# Side-chain changes in a minibinder for a UPF0122 protein

The target was H9671_03455, a UPF0122 family protein from Bacillota. The sequence used may represent one domain of it.

Target sequence: MSEGKDLQFSMLLDFYGAVLTEKQRDVMELYYNEDLSLGEIAEHENITRQGVRDSIKRGEAQLTEMEEKLQMLQSFQELGELLPKISALSAQIFDENDRHKYSKTIERAAEEIRLLADRYMEKYFN

The site was almost entirely helical. It included a stretch from Ser10 to Glu34, a group comprising Met66, Lys69, Leu70, Met72 and Phe76, and the C-terminal residues Glu122 to Asn126.

Starting binder, 77 residues: MSLNRSPKQRRPAELRRTLGIIGIANYARELVRNGEDKALAIKLVEGAIKSAKEMENPKTREMLLKSLRPILKEVQA

Co-folded model of the target and the binder:
Amino acid sequence: MSEGKDLQFSMLLDFYGAVLTEKQRDVMELYYNEDLSLGEIAEHENITRQGVRDSIKRGEAQLTEMEEKLQMLQSFQELGELLPKISALSAQIFDENDRHKYSKTIERAAEEIRLLADRYMEKYFN
Amino acid sequence: MSLNRSPKQRRPAELRRTLGIIGIANYARELVRNGEDKALAIKLVEGAIKSAKEMENPKTREMLLKSLRPILKEVQA
Repeated sequence: MSEGKDLQFSMLLDFYGAVLTEKQRDVMELYYNEDLSLGEIAEHENITRQGVRDSIKRGEAQLTEMEEKLQMLQSFQELGELLPKISALSAQIFDENDRHKYSKTIERAAEEIRLLADRYMEKYFN
Repeated sequence: MSLNRSPKQRRPAELRRTLGIIGIANYARELVRNGEDKALAIKLVEGAIKSAKEMENPKTREMLLKSLRPILKEVQA
């Protein structure tokens, strides 16, 4: 049964899982990354459904508190939005140089910037 | 960590985990440098080290531990 899970917690768990106990982290992984129901997790971990619910709520609060302080997810998402803009601007510089007074130095720099932005997008945001 | 993630999902997750470990440790160091909760800072760095030891990639694991050990000494001092 779907419980309307907030999928940002899967990413928050990646950033901040180190602040959780091993048991909290295991429960949160099953809930957000394996998409198990509370009942399935309770059976898997041999605890009550209420125990699972309490562990998830406590874990969510800790992850949210860390994000409020560190903003790593927000910064990561902003970088993911910035890199395509850098790539597009670099392409525009390449095209303007090609259509106007040509400079090989400008061509090389623009192409290098575009390739760097595209490489990071593919490696980390794809 | 979920071992059922696809390679495309796993690569960004590993980066986020690495950045998180580093970010948590740096935050702990700032707590101590600002004269704040030293006990919390120690706990945070110890958690970061435990998480780094669990990293599957040995190069990433060693890089993280090399960075984290001096930070632990600083927050304990």

The binder's first helix lay against the target, with Arg16 among the target's Met11, Asp14, Phe15 and Phe76. Its second helix met the target's Ala18, Glu22 and Arg25, and Arg5 in its N-terminal loop also reached Asp14.

All structures and binding effects here were computed, and none was measured. Each candidate was made from, and compared with, the best design so far, called the parent.

## Lys8 to Arg

Changing the binder's Lys8 to Arg had essentially no predicted effect on binding. In the first helix, lysine had only grazed the target's Asn126, whereas arginine formed a salt bridge with Glu122. The binder's Pro12 also settled against the target's Tyr124. An exposed ion pair may gain little over solvation by water, and the parent stayed.

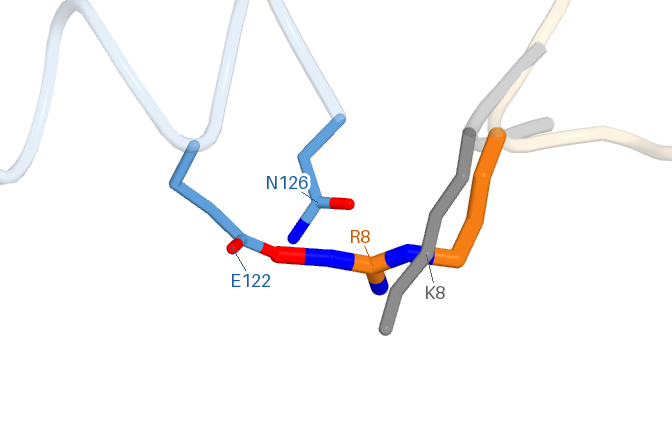
Lys8 to Arg, with the old side chain in gray, the new one in orange and the target's Glu122 and Asn126 in blue. Each close-up shows one of several predicted models, with close polar atoms joined by dashes; some don't hold up in repeat predictions, and the text doesn't count them.

## Leu15 to Phe

With Leu15 changed to Phe, the binder was predicted to hold the target more tightly. Leucine at this first-helix position had rested on the target's Tyr124, and the phenyl ring reached both Tyr124 and Phe76, probably filling the space between those aromatics better. In the binder's loop, Asn4 gained contact with the target's Glu34, and Arg5 a hydrogen bond to Ser10. This candidate became the parent.

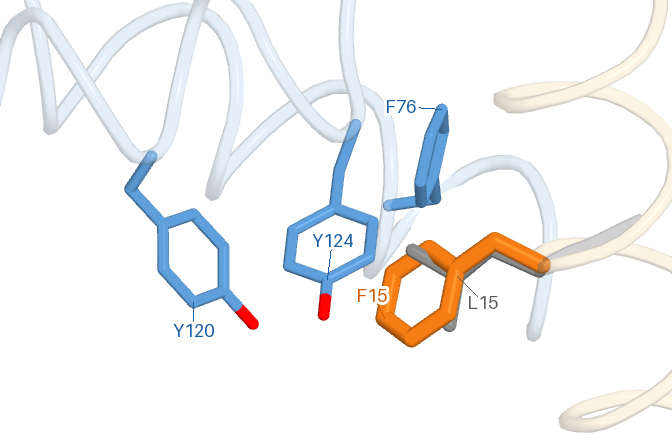
Leu15 to Phe beside the target's Phe76, Tyr120 and Tyr124.

## Lys8 to Leu, Phe15 to Val, Gly47 to Tyr and Ser51 to Tyr

The binder took Lys8 to Leu, Phe15 to Val, Gly47 to Tyr and Ser51 to Tyr, and predicted binding was impaired. Leu8 found no lasting partner, and the shorter Val15 kept the target's Tyr124 but lost Phe76. On the second helix, Tyr47 brushed the target's Ala18 and Val19, while Tyr51 spread across Gly17, Ala18 and Arg25.

The binder's Arg17 gained salt bridges, but its Ile24 and Leu44 left the target's Val19, and its Lys50 left Glu22. The tyrosines may have propped the helix away, though no single change could be blamed. The parent was kept.

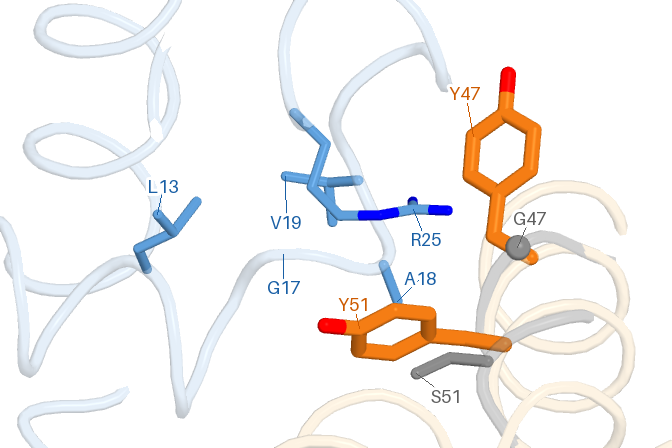
Ser51 to Tyr and Gly47 to Tyr near the target's Gly17, Ala18, Val19 and Arg25.

## Phe15 to Trp

Modeled next was Phe15 to Trp, which appeared to weaken binding. The indole still met the target's Phe76 and Tyr124, but the binder shifted. Its Arg17 gained a backbone hydrogen bond with the target's Asp14, while its loop lost the links to Glu34 and Ser10. The larger ring probably fitted only by displacing the binder, and phenylalanine stayed.

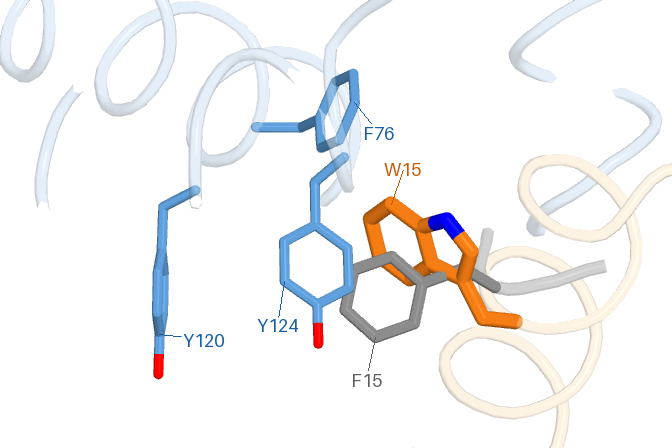
Phe15 to Trp beside the target's Phe76, Tyr120 and Tyr124.

## Leu3 to Arg

The computed effect of Leu3 to Arg was neutral. Leucine, in the binder's loop, had no persistent partner, and arginine only skimmed the target's Glu34 without forming a salt bridge. The change was not adopted.

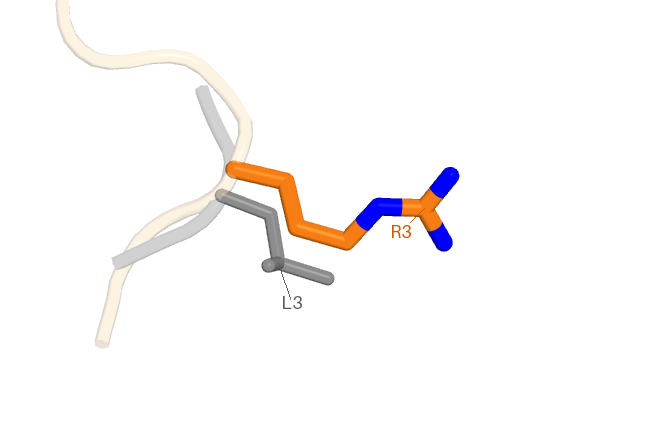
Leu3 to Arg, with no target residue near enough to draw.

## Ile71 to Thr

For Ile71 to Thr, the predicted verdict was unchanged binding. Neither side chain engaged the target from this position in the binder's third helix. A hydrogen bond from the binder's Asn4 to the target's Glu34 disappeared at no evident cost, and the parent remained.

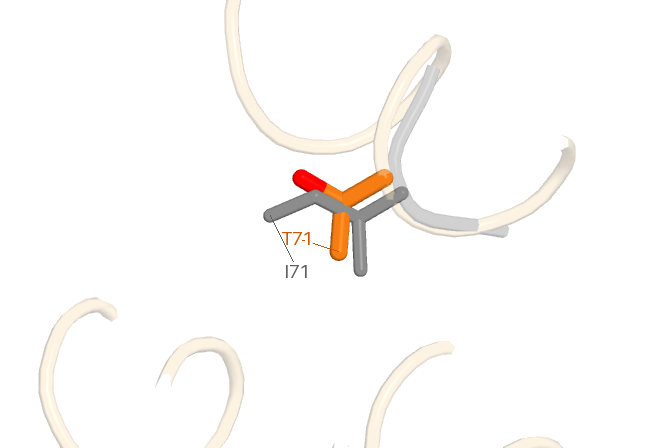
Ile71 to Thr, with no target residue close enough to show.

## Arg11 to Lys

Arg11 to Lys registered no appreciable effect on predicted binding. Both residues lay against the target's Lys123 from the binder's first helix, suggesting that either long side chain could supply this contact. Arginine was retained.

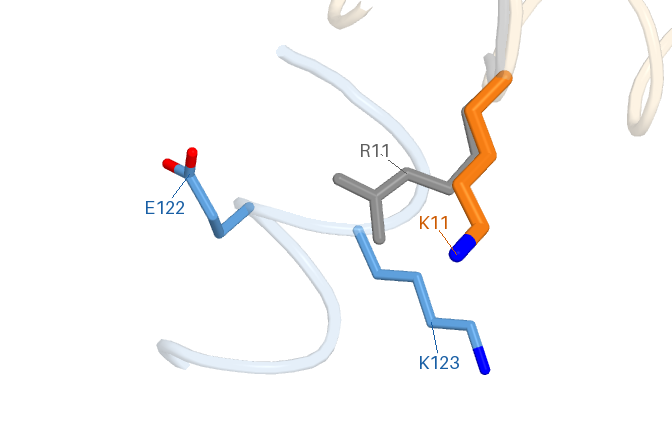
Arg11 to Lys next to the target's Glu122 and Lys123.

## Phe15 to Leu, Arg16 to His, Leu44 to Glu and Gly47 to Lys

With Phe15 to Leu, Arg16 to His, Leu44 to Glu and Gly47 to Lys, the binder was predicted to bind far more loosely. It could not be placed reliably, so only the parent's contacts offered clues. The changes removed the ring bridging the target's Phe76 and Tyr124 and the arginine paired with Asp14, and they put charges beside the nonpolar Val19 and Ala18. Any of these could have contributed, and the candidate was dropped.

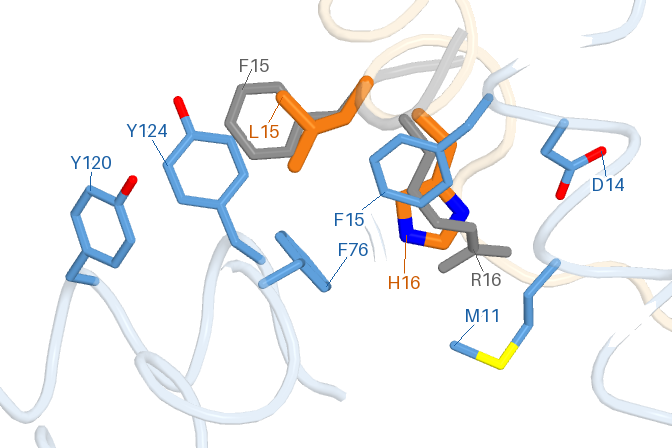
Arg16 to His and Phe15 to Leu with the target's Met11, Asp14, Phe15, Phe76 and Tyr124.

## Ala48 to Ser

The binder was given Ala48 to Ser, with no net effect on computed binding. Both small side chains sat on the second helix at the edge of contact with the target's Ala18. The binder's Asn4 again lost its hydrogen bond to the target's Glu34, which looked dispensable. The parent stood.

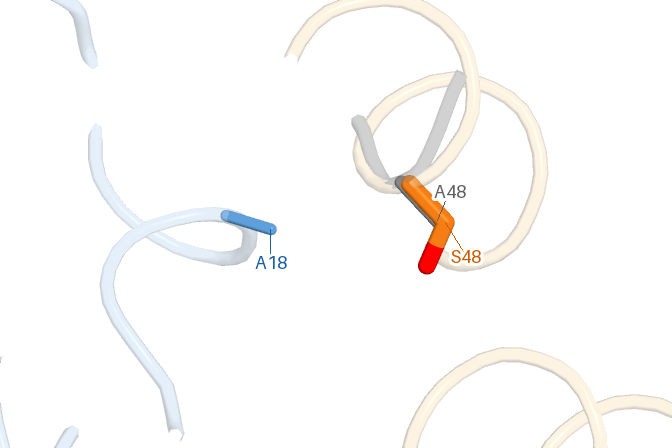
Ala48 to Ser opposite the target's Ala18.

## Leu3 to Arg, Pro12 to Gln, Gly23 to Ala and Ser67 to Gly

Modeled together, Leu3 to Arg, Pro12 to Gln, Gly23 to Ala and Ser67 to Gly appeared to enhance binding greatly. Gln12 kept proline's contact with the target's Tyr124 and added a hydrogen bond to the backbone of Lys123. Where glycine had only grazed the target's Leu70 and Met72, the methyl of Ala23 nestled against Met72. The binder's unchanged Lys8 now engaged the target's Glu122 through a salt bridge and a backbone hydrogen bond.

Replacing proline and glycine may also have steadied the first helix. Arg3, neutral when tried alone, only brushed the target's Asn33 and Glu34, and position 67 in the third helix stayed out of contact. The gain could be credited only to the set, and all four changes passed into the new parent.

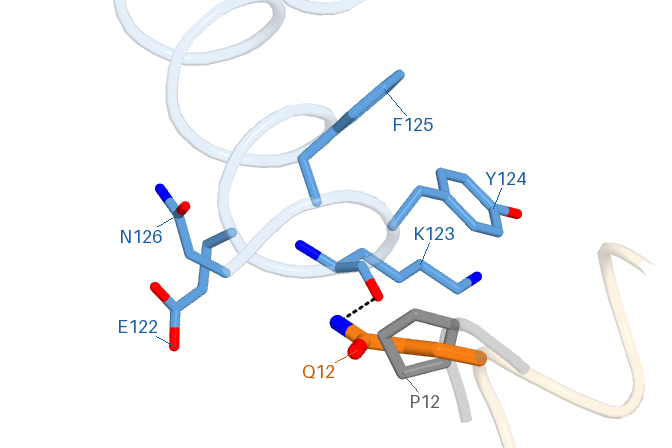
Pro12 to Gln alongside the target's Glu122, Lys123, Tyr124, Phe125 and Asn126.

## Arg5 to Trp, Phe15 to Asp, Leu44 to Val and Glu54 to Val

The predicted effect of Arg5 to Trp, Phe15 to Asp, Leu44 to Val and Glu54 to Val was detrimental. Trp5 gave up arginine's hydrogen bonds to the target's Ser10 and Asn33 and its salt bridge with Asp14. Asp15 paired with the target's Lys123 but lost Phe76, and a carboxylate probably suited that aromatic patch poorly. Val44 made firmer contact with the target's Val19, while Val54 lost the salt bridge to Arg25. The binder's Tyr27 gained contacts, but its Lys8, Gln12 and Leu19 lost some. The parent was kept.

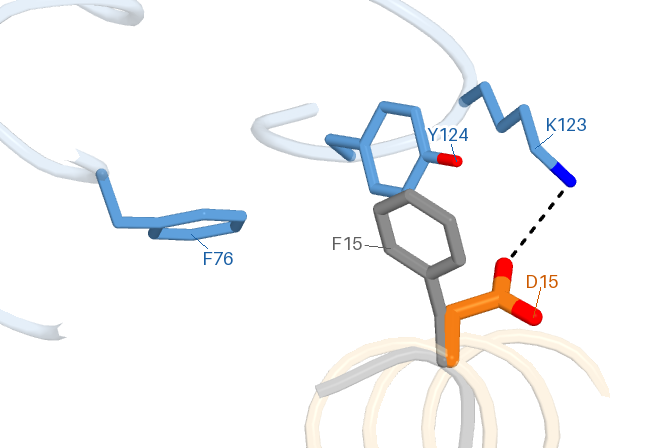
Phe15 to Asp near the target's Phe76, Lys123 and Tyr124.

## Arg16 to Ile

The computed verdict on Arg16 to Ile was reduced binding. Isoleucine still touched the target's Met11, Asp14, Phe15 and Phe76, but could not form the salt bridge with Asp14. The hydrogen bond from the binder's Gln12 also moved from the backbone of the target's Lys123 to that of Tyr124. Arginine probably suited this spot because it offered both an aliphatic stem and a charged tip, and it was retained.

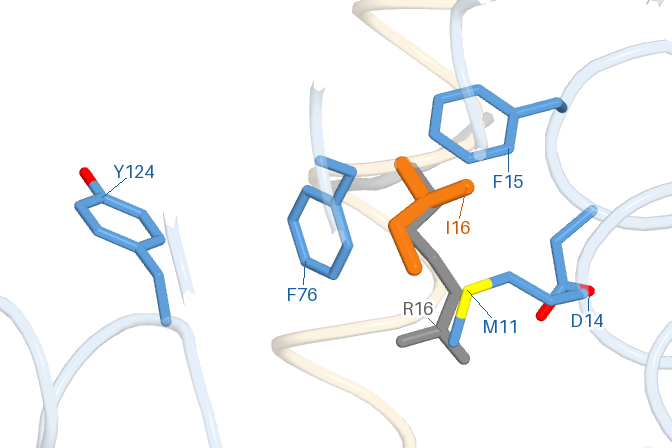
Arg16 to Ile among the target's Met11, Asp14, Phe15, Phe76 and Tyr124.

## Asn4 to Lys, Phe15 to Arg, Arg16 to His and Tyr27 to Gly

Asn4 to Lys, Phe15 to Arg, Arg16 to His and Tyr27 to Gly came out as strongly unfavorable for predicted binding. Lys4 remained marginal at the target's Glu34. Arg15 hydrogen-bonded to the backbone of the target's Lys123 but left Phe76, and His16 lost both Met11 and the Asp14 salt bridge. Gly27 had no side chain to replace tyrosine against the target's Lys69 and Leu70, and the binder's Lys8 let go of Glu122. With losses all along the first helix, none could be singled out. The candidate was discarded.

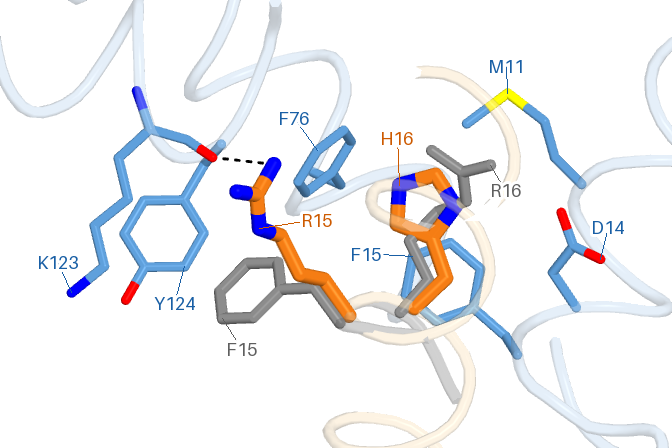
Arg16 to His and Phe15 to Arg with the target's Met11, Asp14, Phe15, Phe76, Lys123 and Tyr124.

## Ser2 to Arg

With Ser2 changed to Arg, the binder was expected to bind much like its parent. Serine had hardly reached the target's Glu34, whereas arginine lay against it and formed a salt bridge. Tethering a flexible terminus may have cost about as much as the pair gained. Serine stayed.

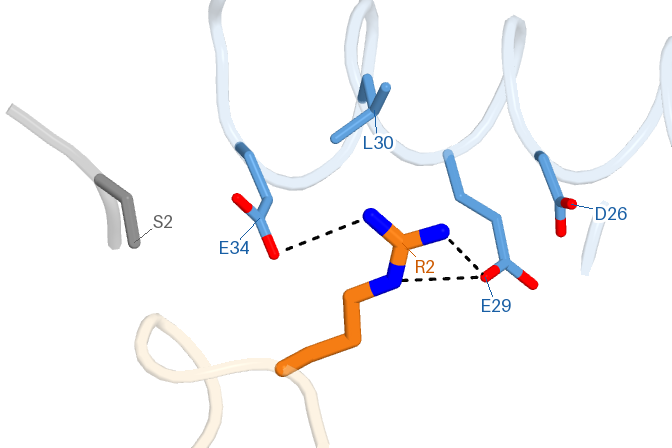
Ser2 to Arg near the target's Asp26, Glu29, Leu30 and Glu34, with the old binder laid onto the new pose.

## Asn4 to Leu, Lys8 to Arg, Ala13 to Gln and Ala48 to Ser

The binder received Asn4 to Leu, Lys8 to Arg, Ala13 to Gln and Ala48 to Ser, and computed binding declined. Arg8 kept lysine's contacts with the target's Glu122 and Asn126 and added a hydrogen bond to the backbone of Phe125, as did the binder's Gln12. Gln13 hydrogen-bonded to the target's Asp14, which alanine had only skimmed. Leu4 and Ser48 remained peripheral. These contacts did not explain the decline, and the parent was unchanged.

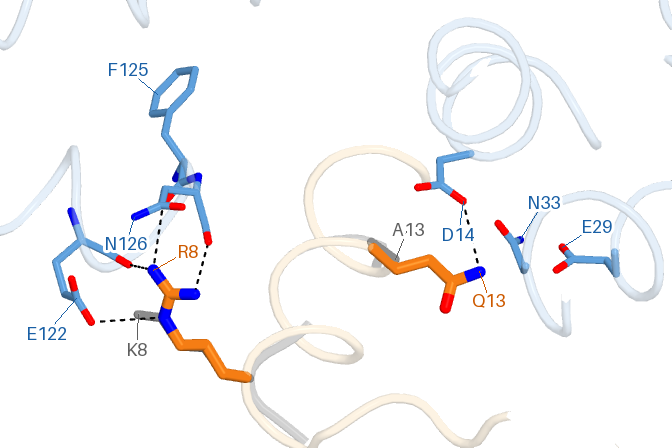
Lys8 to Arg and Ala13 to Gln with the target's Asp14, Glu122, Phe125 and Asn126.

## Glu54 to Leu

When Glu54 to Leu was modeled, binding appeared unaffected. The salt bridge with the target's Arg25 gave way to a glancing contact, and the binder's Lys50 also lost its pairing with the target's Glu22. These second-helix ion pairs therefore seemed to contribute little. The change was not carried forward.

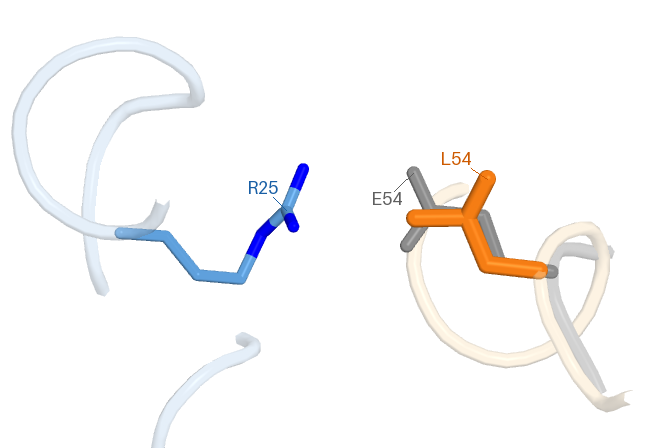
Glu54 to Leu facing the target's Arg25.

## Arg5 to Glu, Lys8 to Arg, Leu19 to Phe and Ala23 to Leu

The predicted effect of Arg5 to Glu, Lys8 to Arg, Leu19 to Phe and Ala23 to Leu was severely detrimental. No trustworthy binding arrangement emerged. In the parent, Arg5 had paired with the target's Asp14, which glutamate would be expected to repel. Leu19 had fitted against the target's Phe15 and Phe76, and Ala23 against Met72, so larger side chains may have crowded the interface. Arg8, tolerated alone on an earlier parent, seemed a less likely cause. The parent remained.

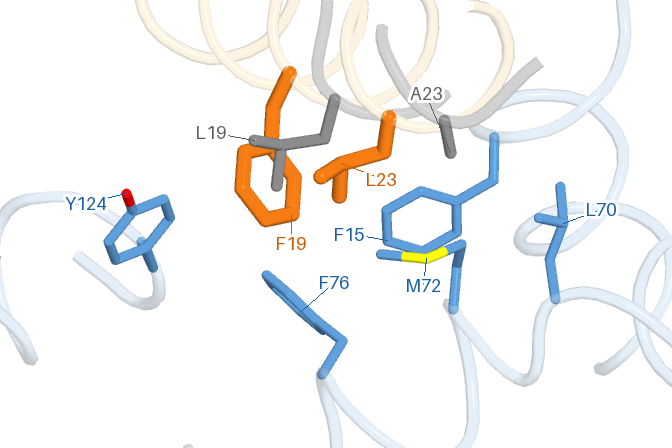
Leu19 to Phe and Ala23 to Leu near the target's Phe15, Leu70, Met72 and Phe76.

## Arg3 to Lys, Ala13 to Leu, Phe15 to Leu and Leu19 to Val

For Arg3 to Lys, Ala13 to Leu, Phe15 to Leu and Leu19 to Val, the predicted verdict was greatly reduced binding. Lys3 drifted out of contact, and Leu13 leaned on the target's Asp14. Leu15 kept the target's Tyr124 and Val19 touched its Phe15 and Met72, but both lost Phe76. The binder's Arg5 also lost its links to the target's Ser10, Asp14 and Asn33. Thinner packing and a released loop may both have mattered, and the candidate was not kept.

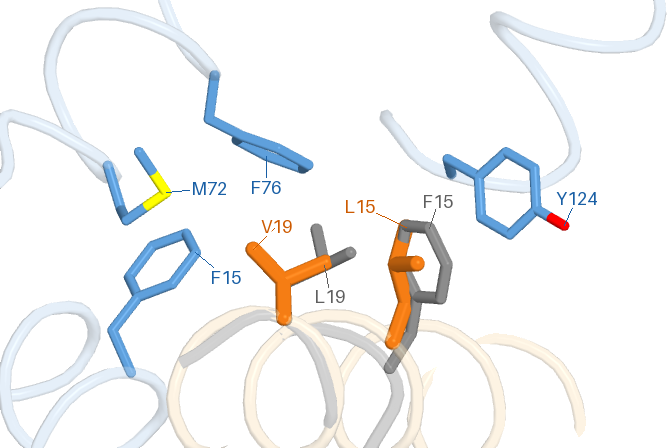
Leu19 to Val and Phe15 to Leu with the target's Phe15, Met72, Phe76 and Tyr124.

## The final binder and what the target asks of it

The best design carried Leu3 to Arg, Pro12 to Gln, Leu15 to Phe, Gly23 to Ala and Ser67 to Gly. Its interface was modeled with confidence, and it was predicted to bind far better than the starting binder.

Final sequence: MSRNRSPKQRRQAEFRRTLGIIAIANYARELVRNGEDKALAIKLVEGAIKSAKEMENPKTREMLLKGLRPILKEVQA

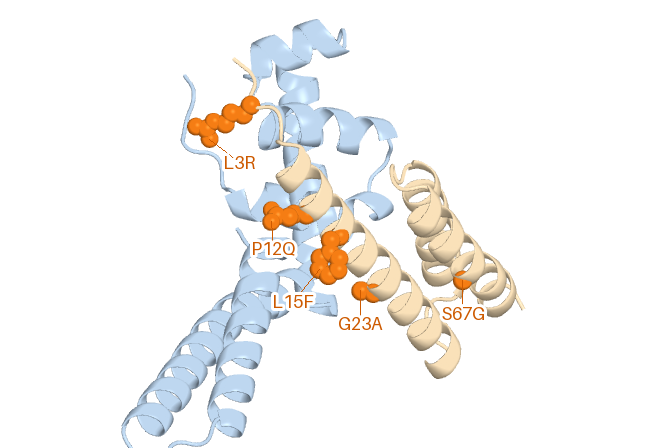
The final complex, with the target in pale blue, the binder in pale orange and the side chains that differ from the start as orange spheres.

The predictions favored an interface carried by the binder's first helix, with the clearest evidence at positions 15 and 16. Phenylalanine at 15 spanned the target's Phe76 and Tyr124, where leucine fell short and tryptophan seemed too large. Arginine at 16 combined nonpolar contact with a salt bridge to the target's Asp14.

Support for the other binder positions came from combined changes and was less certain. The predictions favored Leu19 against the target's Phe15 and Phe76, a small Ala23 at Met72, and Tyr27 over Lys69 and Leu70. They also favored polar anchors, with Arg5 at the target's Asp14, and Lys8 and Gln12 along its C-terminal backbone.

Candidates that lost contact with the target's Phe76, gave up a salt bridge to Asp14, or added bulk at binder positions 19, 23, 47 and 51 fared worse, though often with other changes present. Salt bridges at the rim, to the target's Glu22, Arg25 or Glu34, made little difference to predicted binding.